The target is a bacterial DUF2164 domain-containing protein: MHPQTRIKLSDEPRQRILDELVKLYHTEFDEELSAFQAERILEFFLRALGPPVYNQAIADAKAYVAARIEDLDAEFYEPEDRQ

The starting design is a 75-residue minibinder: MSRKEAIDQFLKELREFVDKKVSEIFKKYEKQVEESGLSKEEVEKIKKHLKIFDRLNKLIIGFRIDELGEFLYSQ

Structure prediction before any mutation:
Amino acid sequence: MHPQTRIKLSDEPRQRILDELVKLYHTEFDEELSAFQAERILEFFLRALGPPVYNQAIADAKAYVAARIEDLDAEFYEPEDRQ
Amino acid sequence: MSRKEAIDQFLKELREFVDKKVSEIFKKYEKQVEESGLSKEEVEKIKKHLKIFDRLNKLIIGFRIDELGEFLYSQ
């Protein structure tokens, strides 16, 4: 299974991420990344370091959404008389 | 509140929630690096890389939240 088939990023968001990566390396390390180097670093991140954090954040987001759905049901549900 | 306003507020809250969770994870990584036994110079280099990766995670997840928003608006 290839990493690019698991994460769906259109060209525009992907390019913005690459541009940001170049800016961050310049700012933090005073290094000028080539387009190729930025691509390799992003590929490494997406394969190795990104998924554990991303998956945990998505799992937490799912729990948050589920809790919000429960809250909305209570908020919109008309109280029934207990008589 | 309109349906669009409710979706906007939900996406804003979700973004803030996820950003906080990512920050918490990278703060734990920073603490592990500080406790690693590496030199102060090596620790500071690694922490700078962790800041970059923290930002990348938030950017990628942000685009996924934008995609969720497009789906919700289309429903």

The binder lays two helices against a mostly helical site. Its first helix, from F10 to Y29, follows the target from V65 and Y64 back to V53. Its second, from K48 to R64, covers target residues including F29, Y25, L24, F45, I17 and Y54. Every structure and binding outcome here is a computational prediction, and none has been measured.

What happens when the binder's second helix takes F53I and N57K?

Result: The candidate comes out behind the starting design in the prediction. Originally, F53 lies against target F45 and L49, and N57 against target F45 and V53. The new complex cannot be placed reliably. A lysine charge may suit this nonpolar patch poorly, but either substitution could be responsible.

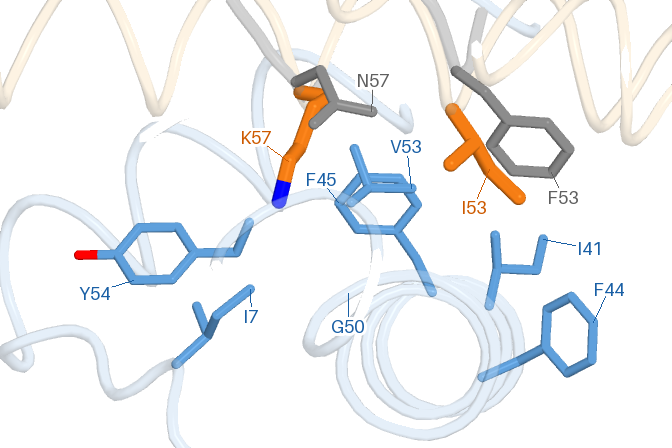
Binder N57K and F53I near target F45, V53 and Y54, with old side chains gray, new ones orange and target residues blue. Each close-up shows one of several predicted models, with close polar atoms joined by dashes; some don't hold up in repeat predictions, and the text doesn't count them.

How does the binder fare with N57M alone?

Result: It comes out ahead in the prediction and becomes the running best. Methionine keeps asparagine's contacts with target F45 and V53 and also reaches Y54. A flexible, nonpolar side chain probably fits these neighbors better than an amide. The gain comes even though binder E13 loses its hydrogen bond to target Y64 and binder V22 leaves target V53.

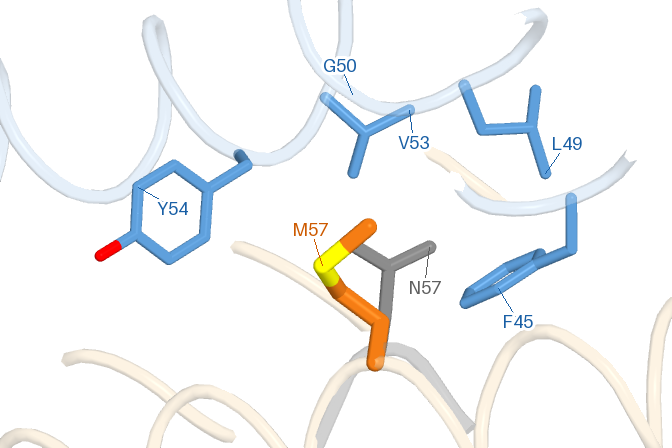
Binder N57M beside target F45, V53 and Y54.

What do F53Y, L56A and I60V do to the second helix?

Result: The prediction puts this candidate behind, and the running best stands. All three original residues touch target F45, with L56 also meeting target L21, and I60 target L9, I17 and Y54. No dependable binding arrangement emerges. Shortening two side chains may hollow out this hydrophobic core, though the tyrosine could also contribute.

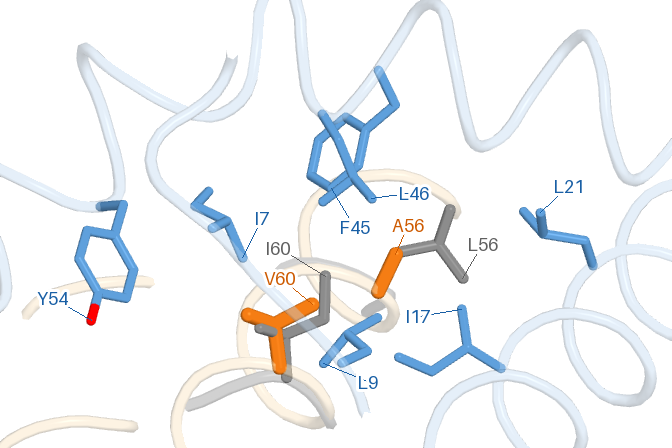
Binder I60V and L56A among target I17, L21, F45 and Y54.

What about I52V with F53H?

Result: This pair comes out ahead in the prediction and is carried forward. Of isoleucine's target partners, L24, Y25, E28 and F29, valine keeps only L24. Histidine stays against target F45 but gives up L49. Binder K51 gains a salt bridge to target E28, which may help, but the shrinking contacts at the substituted positions do not explain the improvement.

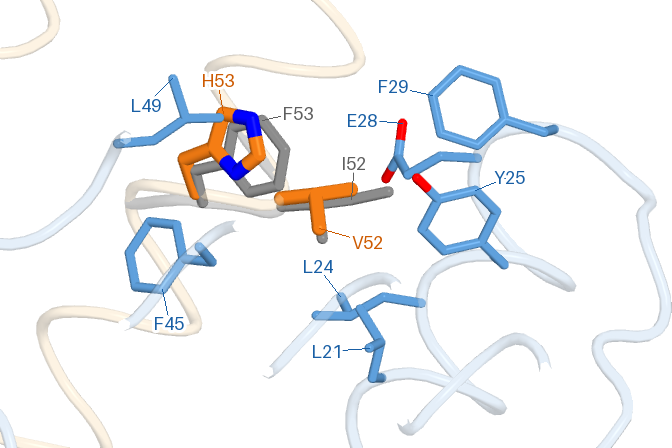
Binder I52V and F53H with target L24, Y25, F29, F45 and L49.

How does F17R, in the first helix, compare?

Result: It falls behind the running best in the prediction. Phenylalanine rests against target D60 and Y64; arginine keeps Y64 and forms a salt bridge with D60. Elsewhere, binder I60 and R64 lose packing against target Y54. An exposed charge pair apparently does not make up for the phenyl ring.

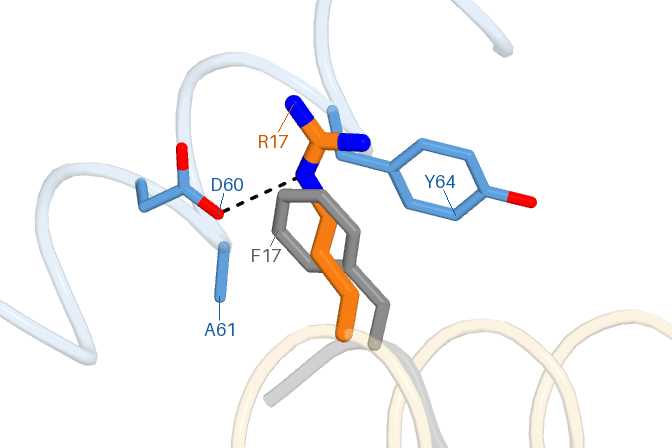
Binder F17R next to target D60, A61 and Y64.

What follows from Y29I, L56V and L59Q together?

Result: The candidate lands far behind in the prediction. In the running best, Y29 meets target V53, L56 meets target L21 and F45, and L59 meets target E20. Their replacements give no trustworthy model of the complex. Valine is shorter than leucine and less comfortable in a helix, so L56V is a plausible cause, but it is not isolated.

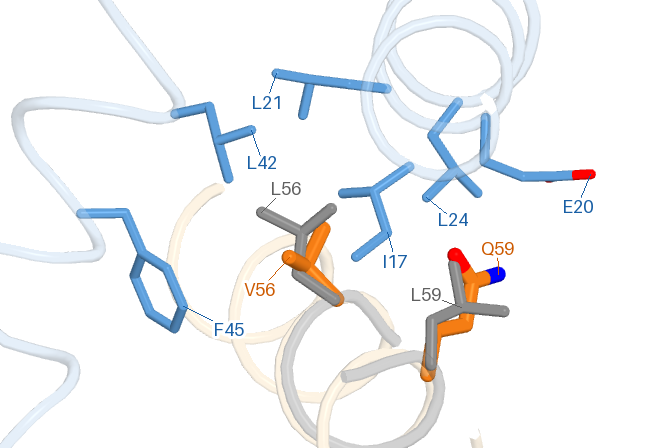
Binder L56V and L59Q near target E20, L21 and F45.

Where do F26Y, K45Y and V52I leave the binder?

Result: They put it far ahead in the prediction, and all three enter the running best. Y26 keeps phenylalanine's contact with target V53. Y45 reaches target F29, whereas lysine had no consistent partner. The restored I52 again spans target L24, Y25, E28 and F29, and binder H49 gains a hydrogen bond to target Y25. Fuller coverage of this aromatic patch is a likely reason, though the credit cannot be divided.

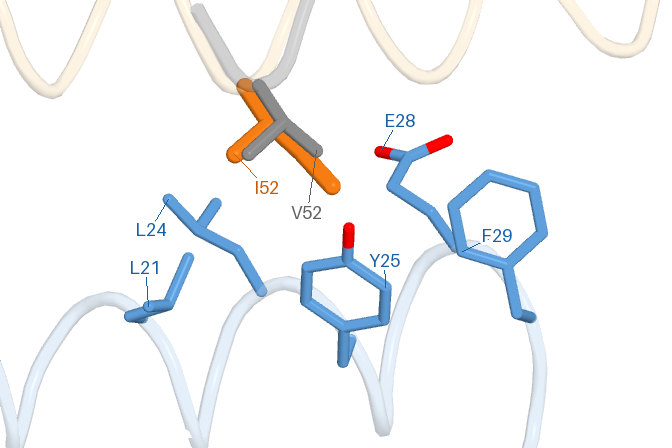
Binder V52I facing target L24, Y25, E28 and F29.

What happens when the first helix takes F10L, F17V and I25V?

Result: The prediction places it far behind the running best. L10 loses phenylalanine's hold on target V65, and V25 keeps target V53 but drops Q56. V17 still meets target D60 and Y64, with a much smaller side chain. Despite new contacts from binder E13 and K21, this face probably needs the bulk that was removed.

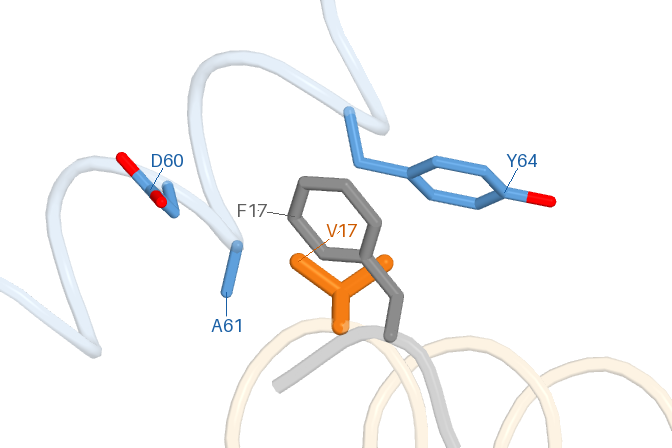
Binder F17V alongside target D60, A61 and Y64.

How do H49M, I61L and F63L fare as a set?

Result: The set comes out ahead in the prediction and joins the running best. M49 trades histidine's hydrogen bond to target Y25 for nonpolar contact, while keeping target F29. L61 extends from target Y54 to A57 and I58. L63 retains target P13 but lets go of R16 and I17. Better hydrophobic fit at 49 and 61 may outweigh that loss.

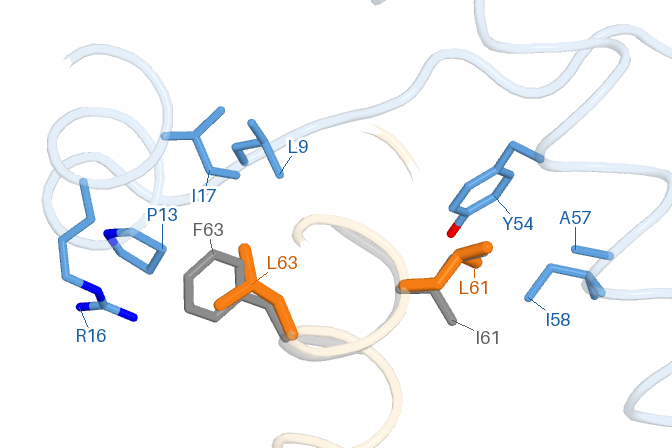
Binder F63L and I61L with target P13, I17, Y54, A57 and I58.

What does Y26I do on its own?

Result: In the prediction, this single substitution comes out far behind. Tyrosine lies against target V53, while isoleucine makes no lasting contact with the target, and binder L61 slips off target A57. Phenylalanine also reaches V53 from here, which suggests that the position needs the reach of an aromatic ring.

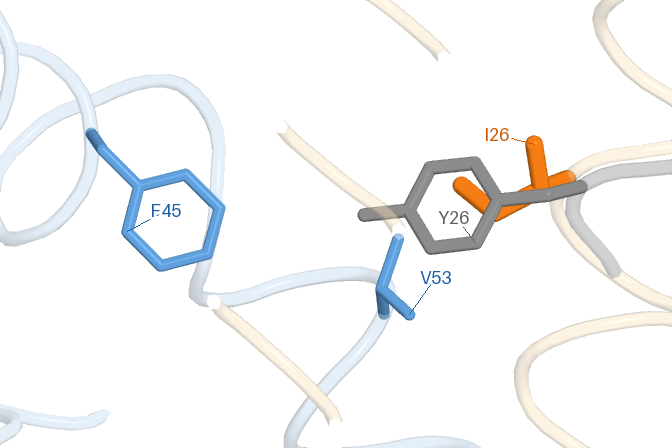
Binder Y26I near target F45 and V53.

What comes of K21R, R55Q and L61G?

Result: This candidate trails far behind in the prediction. Beforehand, K21 touches target D60, R55 pairs with target E20 and leans on L24, and L61 covers target Y54, A57 and I58. The new placement is too uncertain to read. Glutamine cannot form the salt bridge, and glycine removes a side chain while loosening the helix; either could be costly.

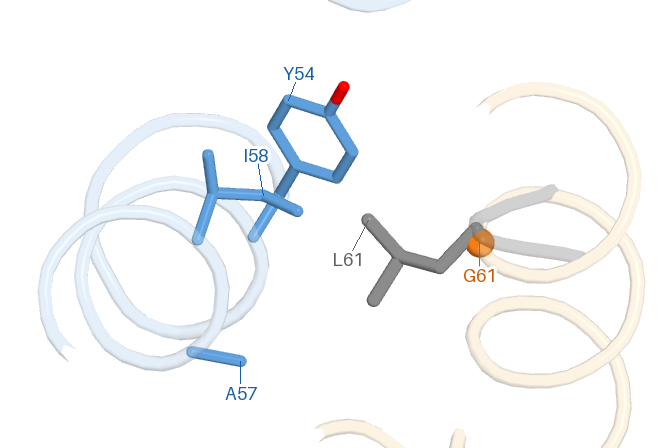
Binder L61G opposite target Y54, A57 and I58.

How does the binder respond to L14F, K21Y and M49N?

Result: It comes out far behind in the prediction. F14 adds target V65 to leucine's A61 and Y64, and Y21 adds target A57 and a hydrogen bond to lysine's partner, D60. However, N49 abandons target Y25 and F29, and binder F17, I25 and Y29 lose contacts. The larger rings may disturb how the first helix sits, or the loss of methionine may dominate.

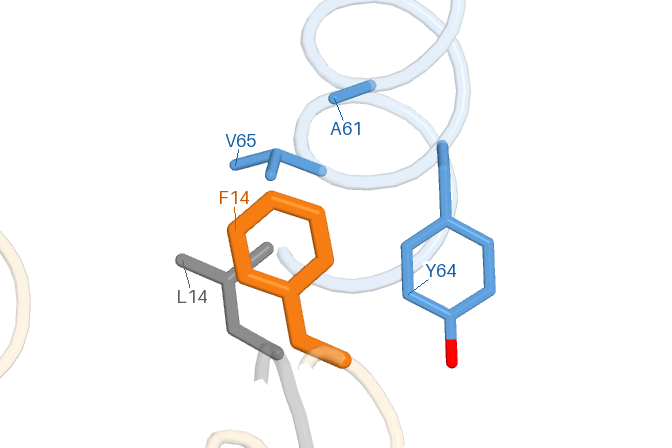
Binder L14F against target A61, Y64 and V65.

What is the effect of I52L?

Result: The prediction leaves it far behind the running best. Leucine keeps target L24 and Y25 and gains L21, but loses E28 and F29; binder K51 also loses packing against target E28. Since the two residues are isomers, shape is the likely issue. Valine, which branches near the backbone as isoleucine does, was tolerated earlier even with fewer contacts.

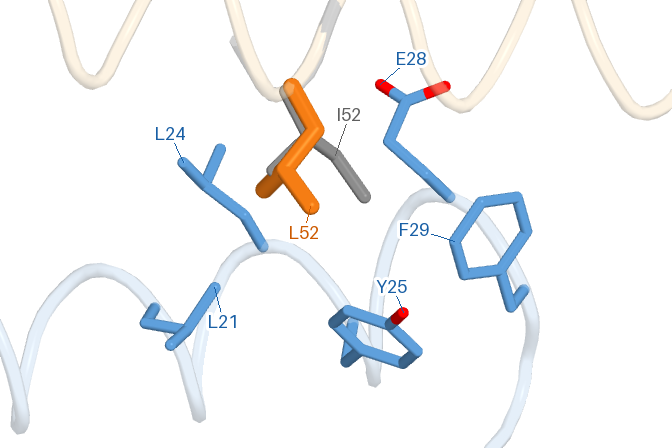
Binder I52L among target L21, L24, Y25, E28 and F29.

How do R55N and L61H perform together?

Result: They come out far behind in the prediction. The substitutions remove the charge that R55 pairs with target E20 and put a polar ring where L61 meets target Y54, A57 and I58. No convincing bound model results. These two positions again change together, so their contributions remain entangled.

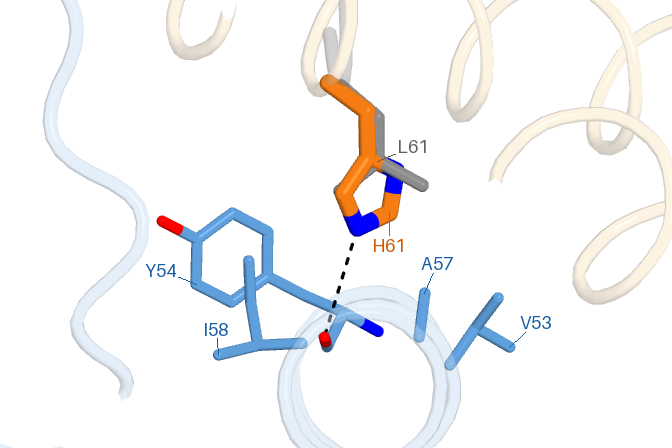
Binder L61H beside target Y54, A57 and I58.

What about E13L with L59N?

Result: The candidate comes out about level in the prediction, and the running best is unchanged. Position 13 only grazes target Y64 with either residue. L59 contacts target I17 and E20, whereas asparagine just brushes E20, and binder R55 loses its salt bridge to that residue. These contacts may be dispensable, unless the two substitutions offset each other.

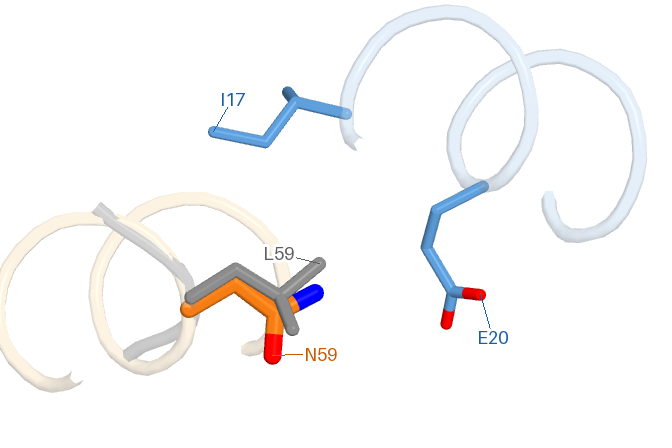
Binder L59N near target I17 and E20.

What happens with Y26K, L63M and R64Y?

Result: The prediction sets this candidate far behind. In the running best, Y26 meets target V53, L63 meets target P13, and R64 hydrogen-bonds to target Y54 and the backbone of K8. The candidate has no reliable bound position. Losing the ring at 26 fits the earlier Y26I outcome, and tyrosine is unlikely to reproduce arginine's hydrogen bonds.

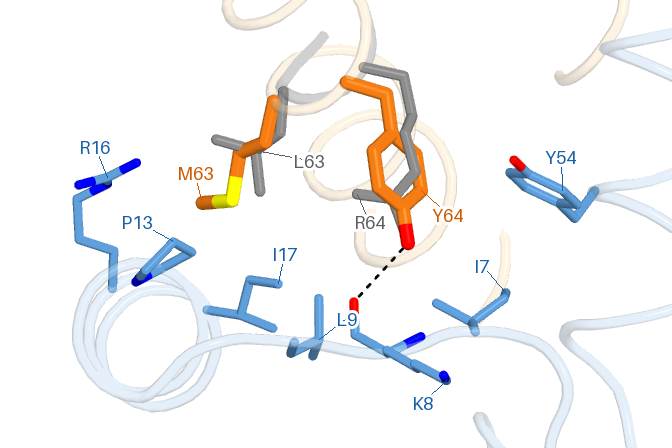
Binder R64Y and L63M with target K8, P13 and Y54.

How do F17Y, V22T and L59E compare?

Result: They come out behind in the prediction and are not kept. Y17 preserves the contacts with target D60 and Y64, and position 22 stays marginal near target A57. E59 replaces leucine's contacts with target I17 and E20 by a negative charge beside E20. Repulsion is a reasonable suspect, given that neutral asparagine was tolerated here, but the other substitutions may matter too.

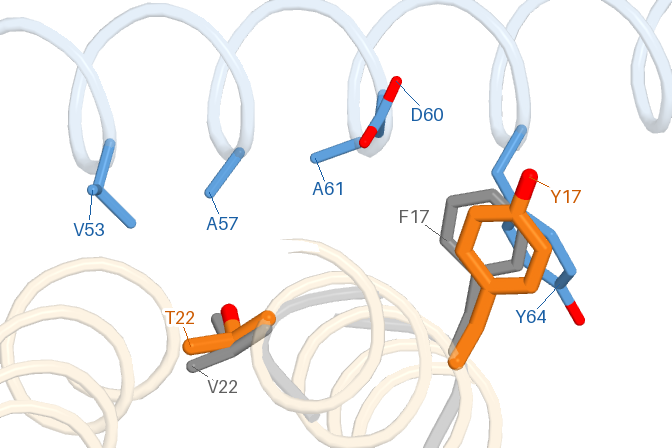
Binder F17Y and V22T near target A57, D60 and Y64.

The overall best design carries F26Y, K45Y, H49M, F53H, N57M, I61L and F63L, and comes out far ahead of the start, with a confidently predicted interface: MSRKEAIDQFLKELREFVDKKVSEIYKKYEKQVEESGLSKEEVEYIKKMLKIHDRLMKLILGLRIDELGEFLYSQ

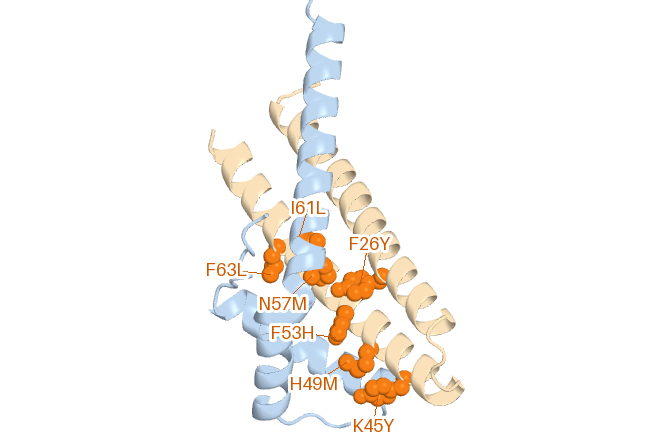
The whole final complex, with the target pale blue, the binder pale orange and side chains that differ from the start as orange spheres.

For this target, the predictions favor broad hydrophobic coverage from both binder helices. The clearest single-position evidence supports methionine at 57 against target F45, V53 and Y54, isoleucine at 52 against target L24, Y25 and F29, an aromatic ring at 26 over target V53, and phenylalanine at 17 beside target Y64. Grouped substitutions suggest using binder Y45 and M49 around target F29, L56 and I60 around target F45, L61 near target I58, and bulky F10 and I25 on the first helix. At the edges, the best design pairs binder K51 and R55 with target E28 and E20, while binder R64 hydrogen-bonds to target K8 and Y54.

The predictions argue against leucine at binder 52, isoleucine at 26 and arginine at 17 and, less directly, against shortening core side chains, making 49 or 61 small or more polar, or placing an acid at 59 beside target E20.